# Swapping residues in an antibody Fv against ribosomal protein bS20

The target is bacterial small ribosomal subunit protein bS20: MANTKQAKKRVRQAEKHRQHNASMRSMLRTYIKKVAAAITTGDQQVALSALREATPVIDSMVNKKIIHRNKAARHKSRLTAHIKKMGEQSSAAASK

The starting binder, numbered sequentially along each chain: VH: EVQLQESGPSLVKPSQTLSLTCSVTGDSVTSDVWSWIRKFPGNKLEYMGYINKEGTTHYHPSLKSRISITRDTSKNQYYLQLNSVTTEDTATYYCASNTRFVWGAGTTVTVSS VL: DIVLTQSPATLSVTPGDSVSLSCRASQSVQDILHWYQQKSHESPRLLIKYASQRASGIPSRFSGSGSGTDFTLSINSVETEDFGMYFCQQRLSLPATFGGGTKLEIK

Predicted structure:
Amino acid sequence: MANTKQAKKRVRQAEKHRQHNASMRSMLRTYIKKVAAAITTGDQQVALSALREATPVIDSMVNKKIIHRNKAARHKSRLTAHIKKMGEQSSAAASK
Amino acid sequence: EVQLQESGPSLVKPSQTLSLTCSVTGDSVTSDVWSWIRKFPGNKLEYMGYINKEGTTHYHPSLKSRISITRDTSKNQYYLQLNSVTTEDTATYYCASNTRFVWGAGTTVTVSS
Amino acid sequence: DIVLTQSPATLSVTPGDSVSLSCRASQSVQDILHWYQQKSHESPRLLIKYASQRASGIPSRFSGSGSGTDFTLSINSVETEDFGMYFCQQRLSLPATFGGGTKLEIK
């Protein structure tokens, strides 16, 4: 029956898809690390620029269904909020 | 309350180096991102560059070959050097705190023979 | 570089008028857009940060709106001390850039 050849092809295709998805997640992790590194320096403009470079990568992963849209939205939102917080003085010190 | 004050020459000849000092009070020069901004005749503003908390600099691409921003933590100052000036570098120069959005009073520099 | 286009270049008004100033970006700056006022012989003063957040000490007649590429600074009932230059600035993309300014002047 043709099922044995189709089964072997499906195993090979599944392994290629798994390796591709792992590579894409590693690439995403690299872009996120660049944003995190920029945040550590205290340099908001570099951090925002790094996030802007990462955004199309995140969006591509949603389109390829490697990550869920809601997870991508939370990632972008959380990073943006953290970066904006870098540009603010503590309001507790000012509020007396 | 952070205060910034620019100082330096008001007149520089073409081809010379423009050197300006920003004196920072009320905060450490290592505790913020500090920038230089200039305003040309005709009210055009240009963000020239900055030095971040770790001392790393970022410059406007059009100035990258001629600009240097440095700091001296012991004097709590940071500096602008702009090499090979022309009359097109005539402007009011401001130092500024990026995170507080506070600007110095500005210093007008004329590049003229 | 992200180009910010401010319009109109000059806005002539009578005190008490309400006005809107436009800033348009050549590409999205999200809400990383700030508004400054500069009066004659003064340094710029921050009015609005992050498109809509009024800075400390700024009167409530100033407000900002917009995101992405289209931004508006609104002044409700212009007062005589409001005349001067207004600039928008984006800090999303390096290099940070300013708009060309709008001059608010008495009619």

All structures and binding outcomes here are computed, and none is measured.

## Step 1: VH E54S + VL A96Y

Q: VH Glu54 rests against target Thr41, and VL Ala96 grazes target Gln45. Would the binder bind better or worse after VH E54S + VL A96Y?

A: Worse, by prediction, so the starting design remains the baseline. No reliable pose emerges. Tyrosine may crowd the interface, but this step cannot separate the swaps.

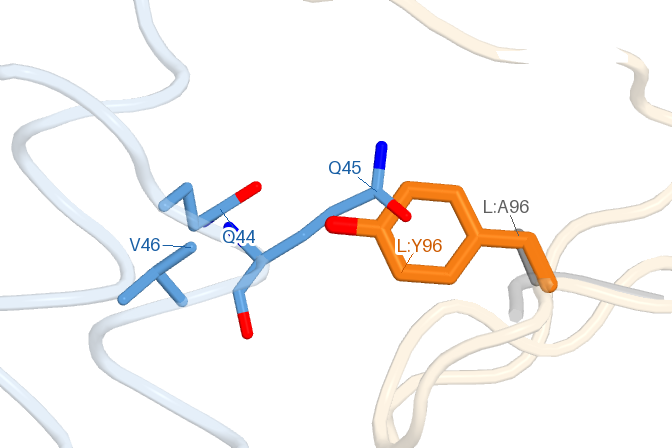
VL A96Y overlaid on the baseline pose, with the old side chain gray, the new one orange, and target Gln44, Gln45 and Val46 blue. Each close-up shows one of several predicted models, with close polar atoms joined by dashes; the text goes by what most predictions agree on, which may be fewer bonds.

## Step 2: VL R91S

Q: VL Arg91 only brushes target Gln45 and Leu48. How does VL R91S look for binding?

A: Poor; predicted binding deteriorates, and the pose becomes uncertain. Such light contacts hardly explain the loss, so arginine may help shape the binding loops.

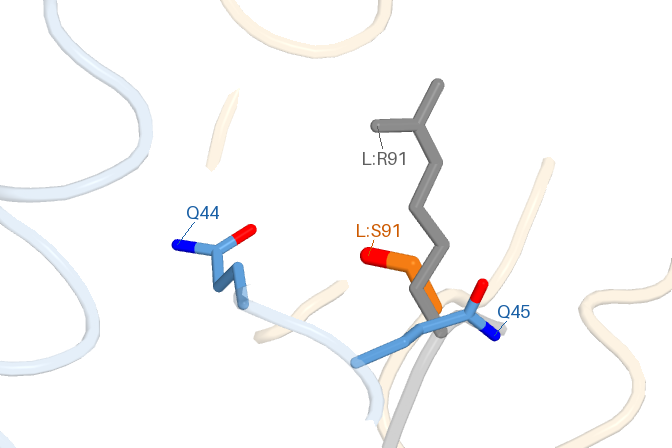
VL R91S beside target Gln44 and Gln45.

## Step 3: VH E54S + VL R91L

Q: Imagine the baseline with VH E54S + VL R91L, replacing the glutamate on target Thr41 and the arginine near target Gln45. How would affinity compare?

A: Lower affinity is predicted, with no dependable pose. If the VL swap is responsible, hydrophobic bulk cannot replace arginine's reach or charge.

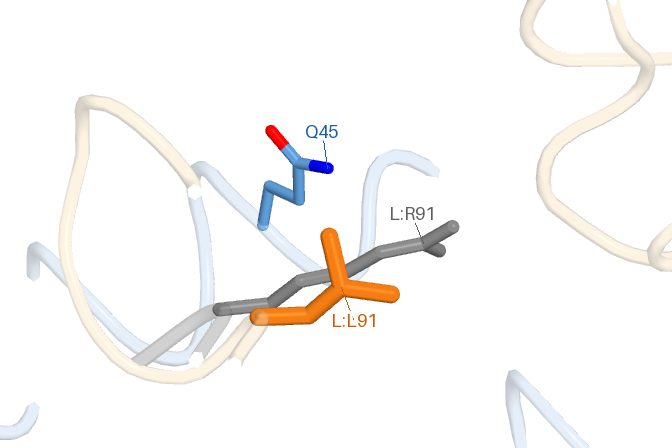
VL R91L beside target Gln45.

## Step 4: VH E54S

Q: VH Glu54 touches target Thr41. Up, down, or flat: binding after VH E54S alone?

A: Flat, as modelled, and the baseline stays. Serine makes no lasting contact, so this interaction seems dispensable. That points to the VL swaps as the trouble in steps 1 and 3.

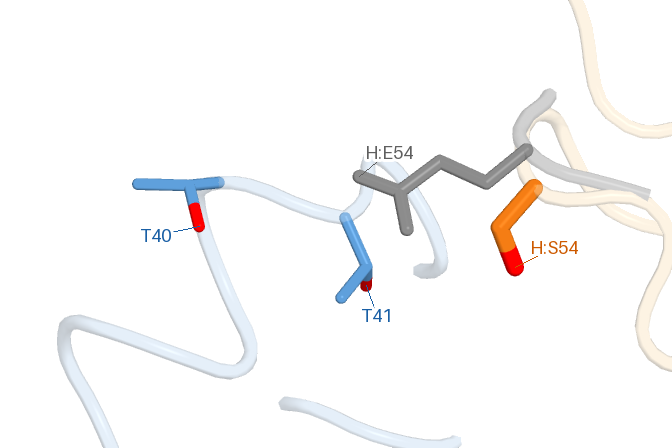
VH E54S beside target Thr40 and Thr41.

## Step 5: VL R91Q

Q: True or false: VL R91Q, putting glutamine where arginine skims target Gln45 and Leu48, would favor binding.

A: False; it is predicted to disfavor binding, and the pose is unresolved. Even a long polar substitute falls short, suggesting that arginine's charge or shape matters.

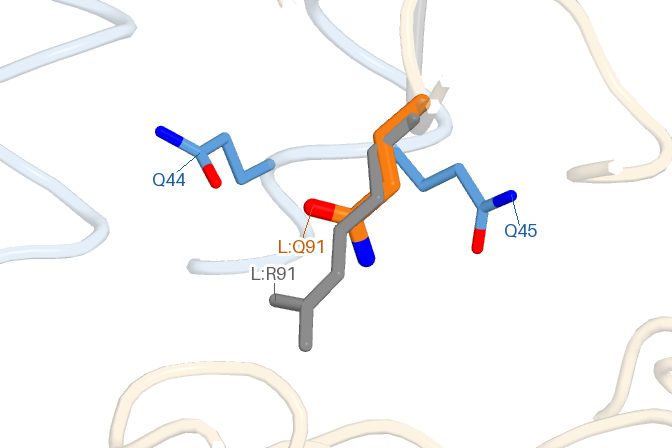
VL R91Q beside target Gln44 and Gln45.

## Step 6: VH T99W + VL S28A

Q: VH Thr99 lies against target Gly87, while VL Ser28 has no stable contact. Would binding be better or worse after VH T99W + VL S28A?

A: Neither; it is expected to be similar, and the baseline stays. VH Trp99 hydrogen-bonds to the target Gly42 backbone and covers target Gly42, Gln44, Met86 and Gly87. VL Ala28 remains unengaged, while VL Lys49 gains a salt bridge to target Glu88. The extra contacts bring no clear benefit.

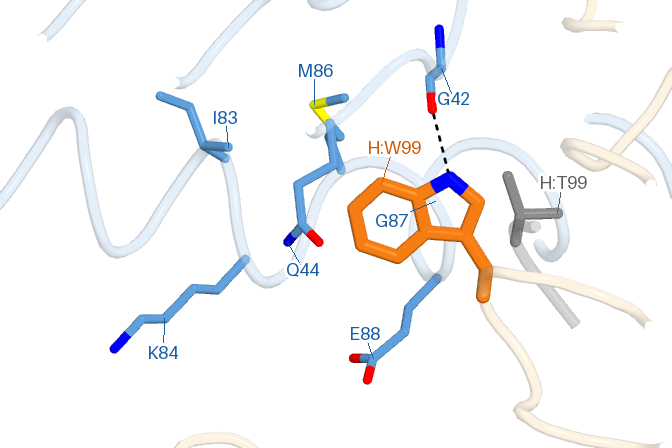
VH T99W among target Gly42, Gln44, Met86 and Gly87.

## Step 7: VH Y50S

Q: VH Tyr50 hydrogen-bonds to target Asp43 and presses against it and target Gln45. How does VH Y50S look?

A: Very poor; predicted binding drops sharply, leaving no trustworthy pose. Serine keeps a hydroxyl but probably lacks the ring's reach and packing surface.

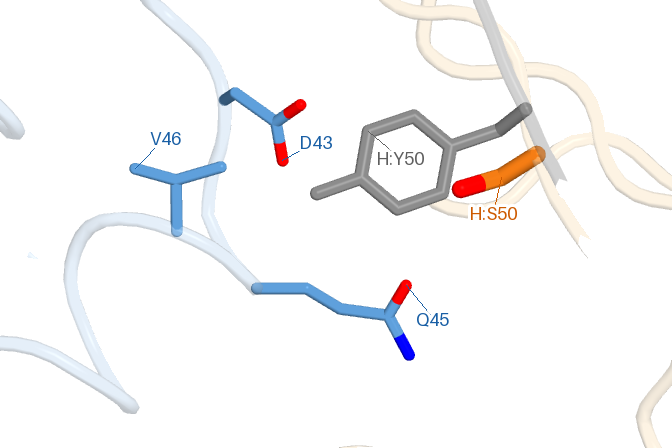
VH Y50S beside target Asp43, Gln45 and Val46.

## Step 8: VH N52I + VL L92Y

Q: VH Asn52 hydrogen-bonds to target Asp43, and VL Leu92 sits against target Leu48 and Arg52. How would a version with VH N52I + VL L92Y compare in affinity?

A: Its predicted affinity is far lower, and it cannot be placed reliably. Isoleucine's side chain cannot hydrogen-bond, and tyrosine may be too large for leucine's place. Either could be responsible.

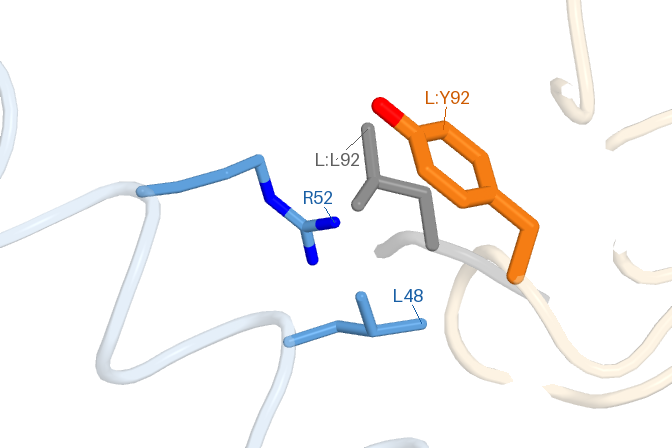
VL L92Y beside target Leu48 and Arg52.

## Step 9: VH T99S

Q: VH Thr99 contacts target Gly87. Is binding up, down, or flat after VH T99S?

A: Flat in the prediction, so threonine stays. Serine keeps that contact and adds a hydrogen bond to target Ser90, which may merely replace one with water.

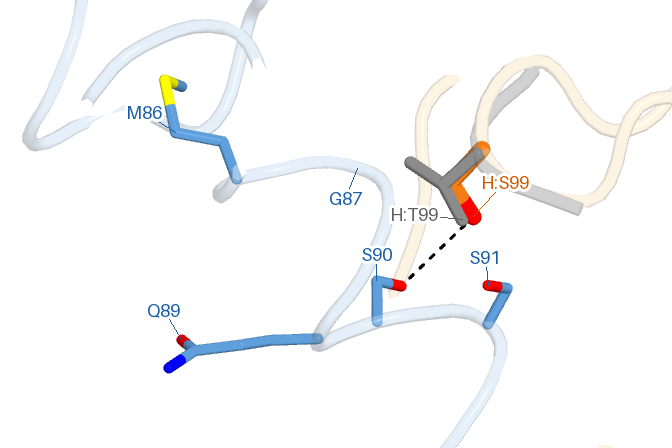
VH T99S near target Gly87 and Ser90.

## Step 10: VH Y50N + VL R91E

Q: VH Tyr50 holds target Asp43 and Gln45, and VL Arg91 brushes target Gln45 and Leu48. True or false: VH Y50N + VL R91E would favor binding.

A: False; modelled binding is much worse, with no settled pose. Both positions have already proved sensitive, so losing the ring and reversing the charge may each contribute.

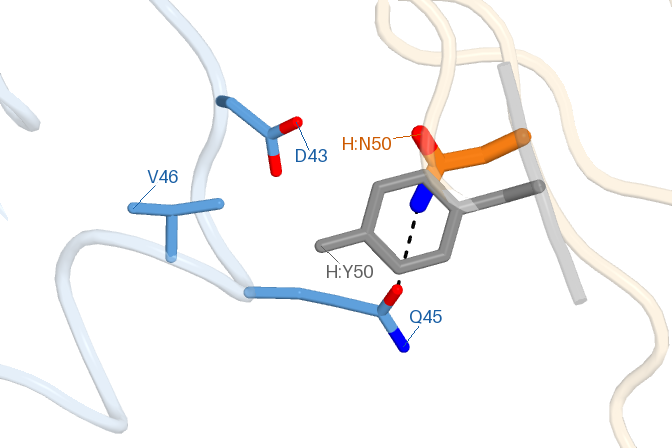
VH Y50N beside target Asp43, Gln45 and Val46.

## Step 11: VH Y50N

Q: Would binding be better or worse after VH Y50N alone, replacing the ring against target Asp43 and Gln45?

A: Far worse, the prediction says, again without a reliable pose. This swap suffices for a large loss. Like serine, asparagine is probably too short to stand in for tyrosine.

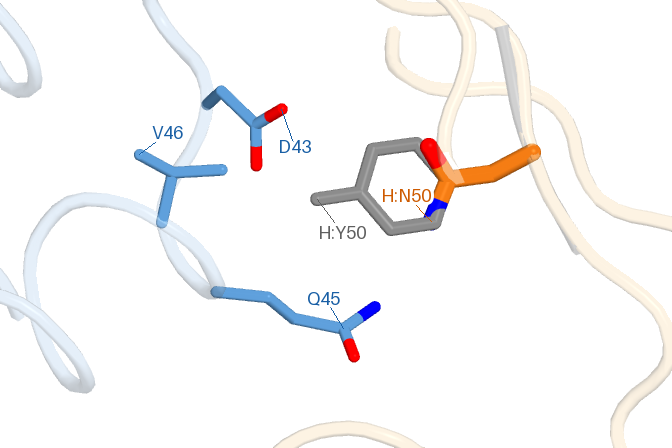
VH Y50N overlaid on the baseline pose near target Asp43, Gln45 and Val46.

## Step 12: VL Y50W + VL L94N

Q: VL Tyr50 hydrogen-bonds to target Gln44 and leans on target Lys84; VL Leu94 touches target Gln45 and Val46. How does VL Y50W + VL L94N look?

A: Unremarkable, with predicted binding about unchanged, so neither is kept. VL Trp50 touches both old partners without the hydrogen bond, while VL Asn94 trades packing for a hydrogen bond to target Gln45. Elsewhere, VH Lys53, VH Asn98 and VL Lys49 engage target Gly42, Gln45 and Glu88, respectively. Gains and losses may cancel.

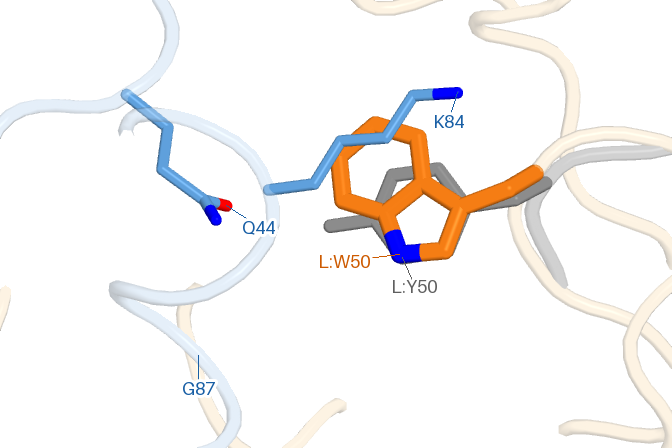
VL Y50W beside target Gln44, Lys84 and Gly87.

## Step 13: VH F101L + VL S93R

Q: VH Phe101 makes no persistent contact, and VL Ser93 grazes target Arg52. Imagine the baseline with VH F101L + VL S93R. How would affinity compare?

A: Computed affinity is comparable, and the baseline stands. The pose shifts, with VH Leu101 still unengaged. VL Arg93 lies against target Arg52, where repulsion between like charges may offset the added packing.

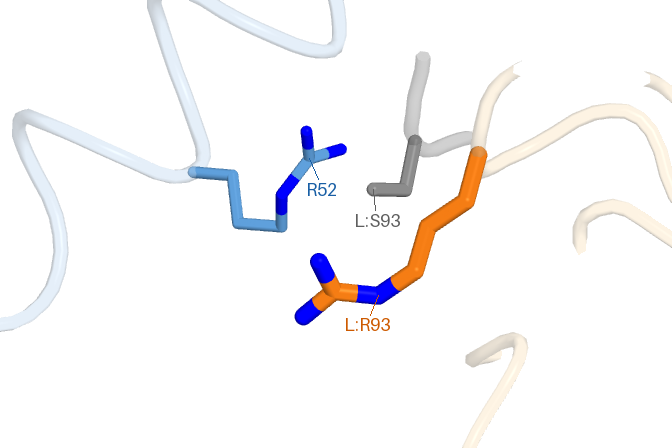
VL S93R beside target Arg52.

## Step 14: VL I32F

Q: VL Ile32 rests on target Leu48. Up, down, or flat: binding after VL I32F?

A: Up, by a large predicted margin, and this becomes the baseline. VL Phe32 keeps target Leu48 and also reaches target Thr80, Ile83 and Lys84. The binder repositions, bringing VH Lys53 against target Gly42 and giving VL Arg91 a backbone hydrogen bond with target Gln45. The ring probably fills a largely nonpolar patch between helices that isoleucine cannot span.

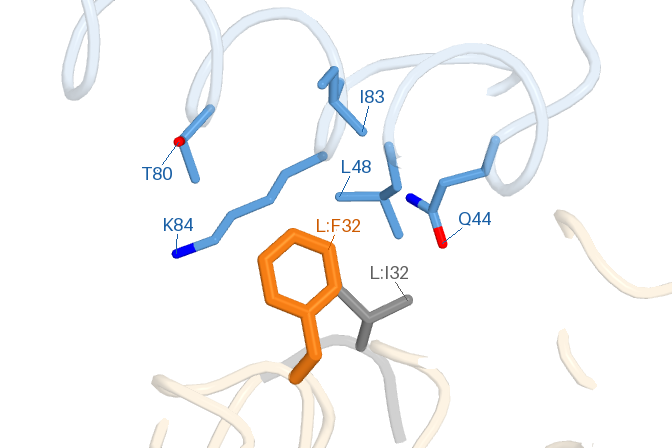
VL I32F among target Leu48, Thr80, Ile83 and Lys84.

## Step 15: VH T99Y + VL A96L

Q: VH Thr99 touches target Gly87, while VL Ala96 now lacks a stable contact. True or false: VH T99Y + VL A96L would favor binding.

A: True, as predicted, and both join the baseline. VH Tyr99 hydrogen-bonds to the backbone of target Gly42 and Gln44, and lies against both, plus target Met86 and Gly87. VL Leu96 just brushes target Gln45. Tyrosine's anchoring may help, but tryptophan made similar contacts without a gain in step 6, and neither swap is tested alone.

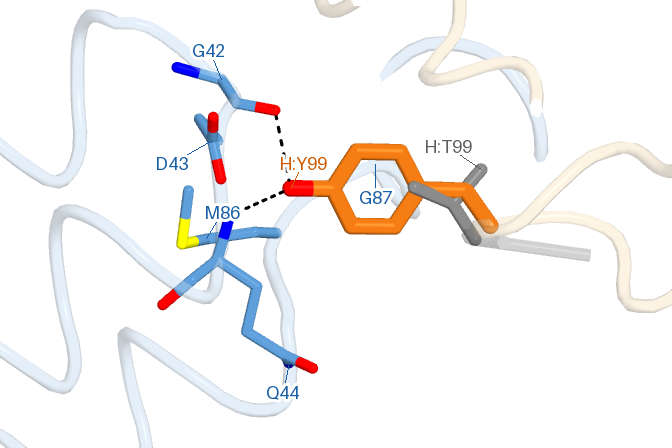
VH T99Y among target Gly42, Gln44, Met86 and Gly87.

## Step 16: VL F32Y + VL S93D

Q: VL Phe32 spans target Leu48, Thr80, Ile83 and Lys84; VL Ser93 skims target Gln45 and Arg52. Would binding be better or worse after VL F32Y + VL S93D?

A: Worse, by prediction, so neither is kept. VL Asp93 forms a salt bridge with target Arg52, but VL Tyr32 loses target Thr80 and Ile83. Its hydroxyl may suit the nonpolar patch poorly, though the pairing leaves the cause open.

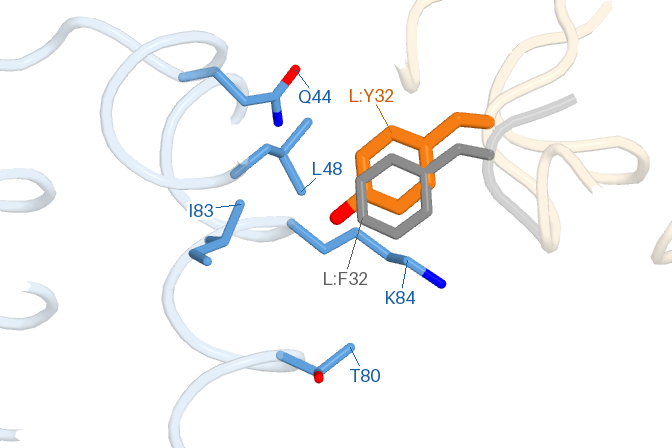
VL F32Y among target Leu48, Thr80, Ile83 and Lys84.

## Step 17: VH Y50N + VH H58R

Q: VH Tyr50 still holds target Asp43 and Gln45, while VH His58 grazes target Asp43 and Val46. How does VH Y50N + VH H58R look?

A: Poor; predicted binding weakens, and the baseline stays. VH Arg58 forms a salt bridge with target Asp43, but VH Asn50 makes no lasting contact and VL Phe32 loses target Ile83. The new charge pair apparently cannot make up for the missing tyrosine.

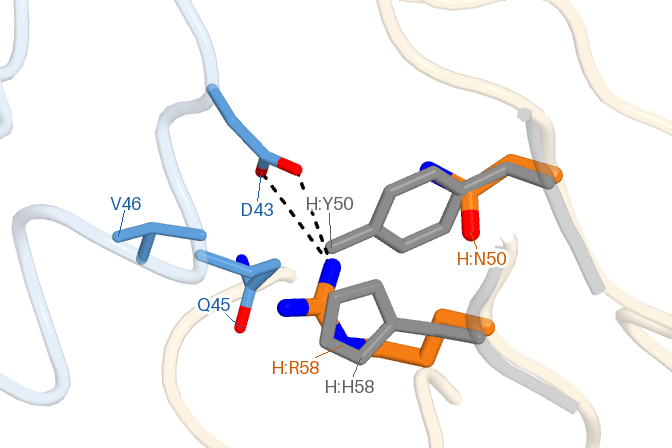
VH Y50N + VH H58R beside target Asp43, Gln45 and Val46.

## The design with VH T99Y + VL I32F + VL A96L

The best design carries these swaps and is predicted to bind far better than the start, with a confidently modelled interface.

Its sequence: VH: EVQLQESGPSLVKPSQTLSLTCSVTGDSVTSDVWSWIRKFPGNKLEYMGYINKEGTTHYHPSLKSRISITRDTSKNQYYLQLNSVTTEDTATYYCASNYRFVWGAGTTVTVSS VL: DIVLTQSPATLSVTPGDSVSLSCRASQSVQDFLHWYQQKSHESPRLLIKYASQRASGIPSRFSGSGSGTDFTLSINSVETEDFGMYFCQQRLSLPLTFGGGTKLEIK

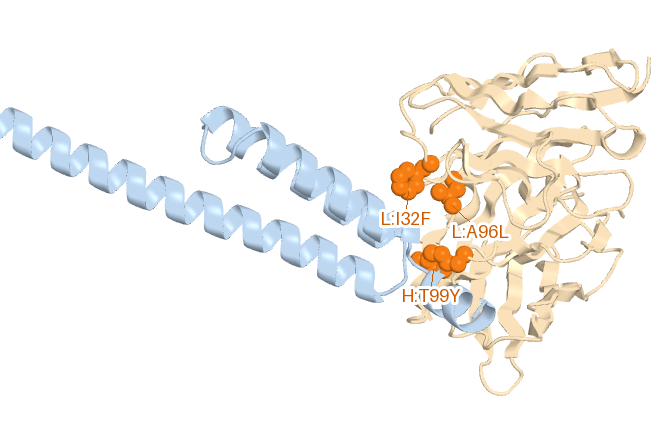
The final complex, with the target pale blue, the binder pale orange and the changed side chains as orange spheres.

What does bS20 want from a binder? The predictions favor a nonpolar aromatic ring at VL 32, spanning target Leu48, Thr80, Ile83 and Lys84. They also favor keeping VH Tyr50 and probably VH Asn52 as hydrogen-bond donors to target Asp43, and VL Arg91 near target Gln45. VH Tyr99, reaching the target backbone, is favored together with VL Leu96.

Around this core, target Lys84 pairs with the acidic VL Asp31, which is untested, and meets an aromatic ring at VL 50. VL Leu92 and Leu94 supply packing against target Leu48 and Gln45.

The predictions argue against shrinking VH Tyr50 or replacing VL Arg91. More tentatively, since these swaps come in pairs, they disfavor isoleucine at VH 52 and tyrosine at VL 32, 92 or 96. They give no support to trading a well-seated ring for a new salt bridge.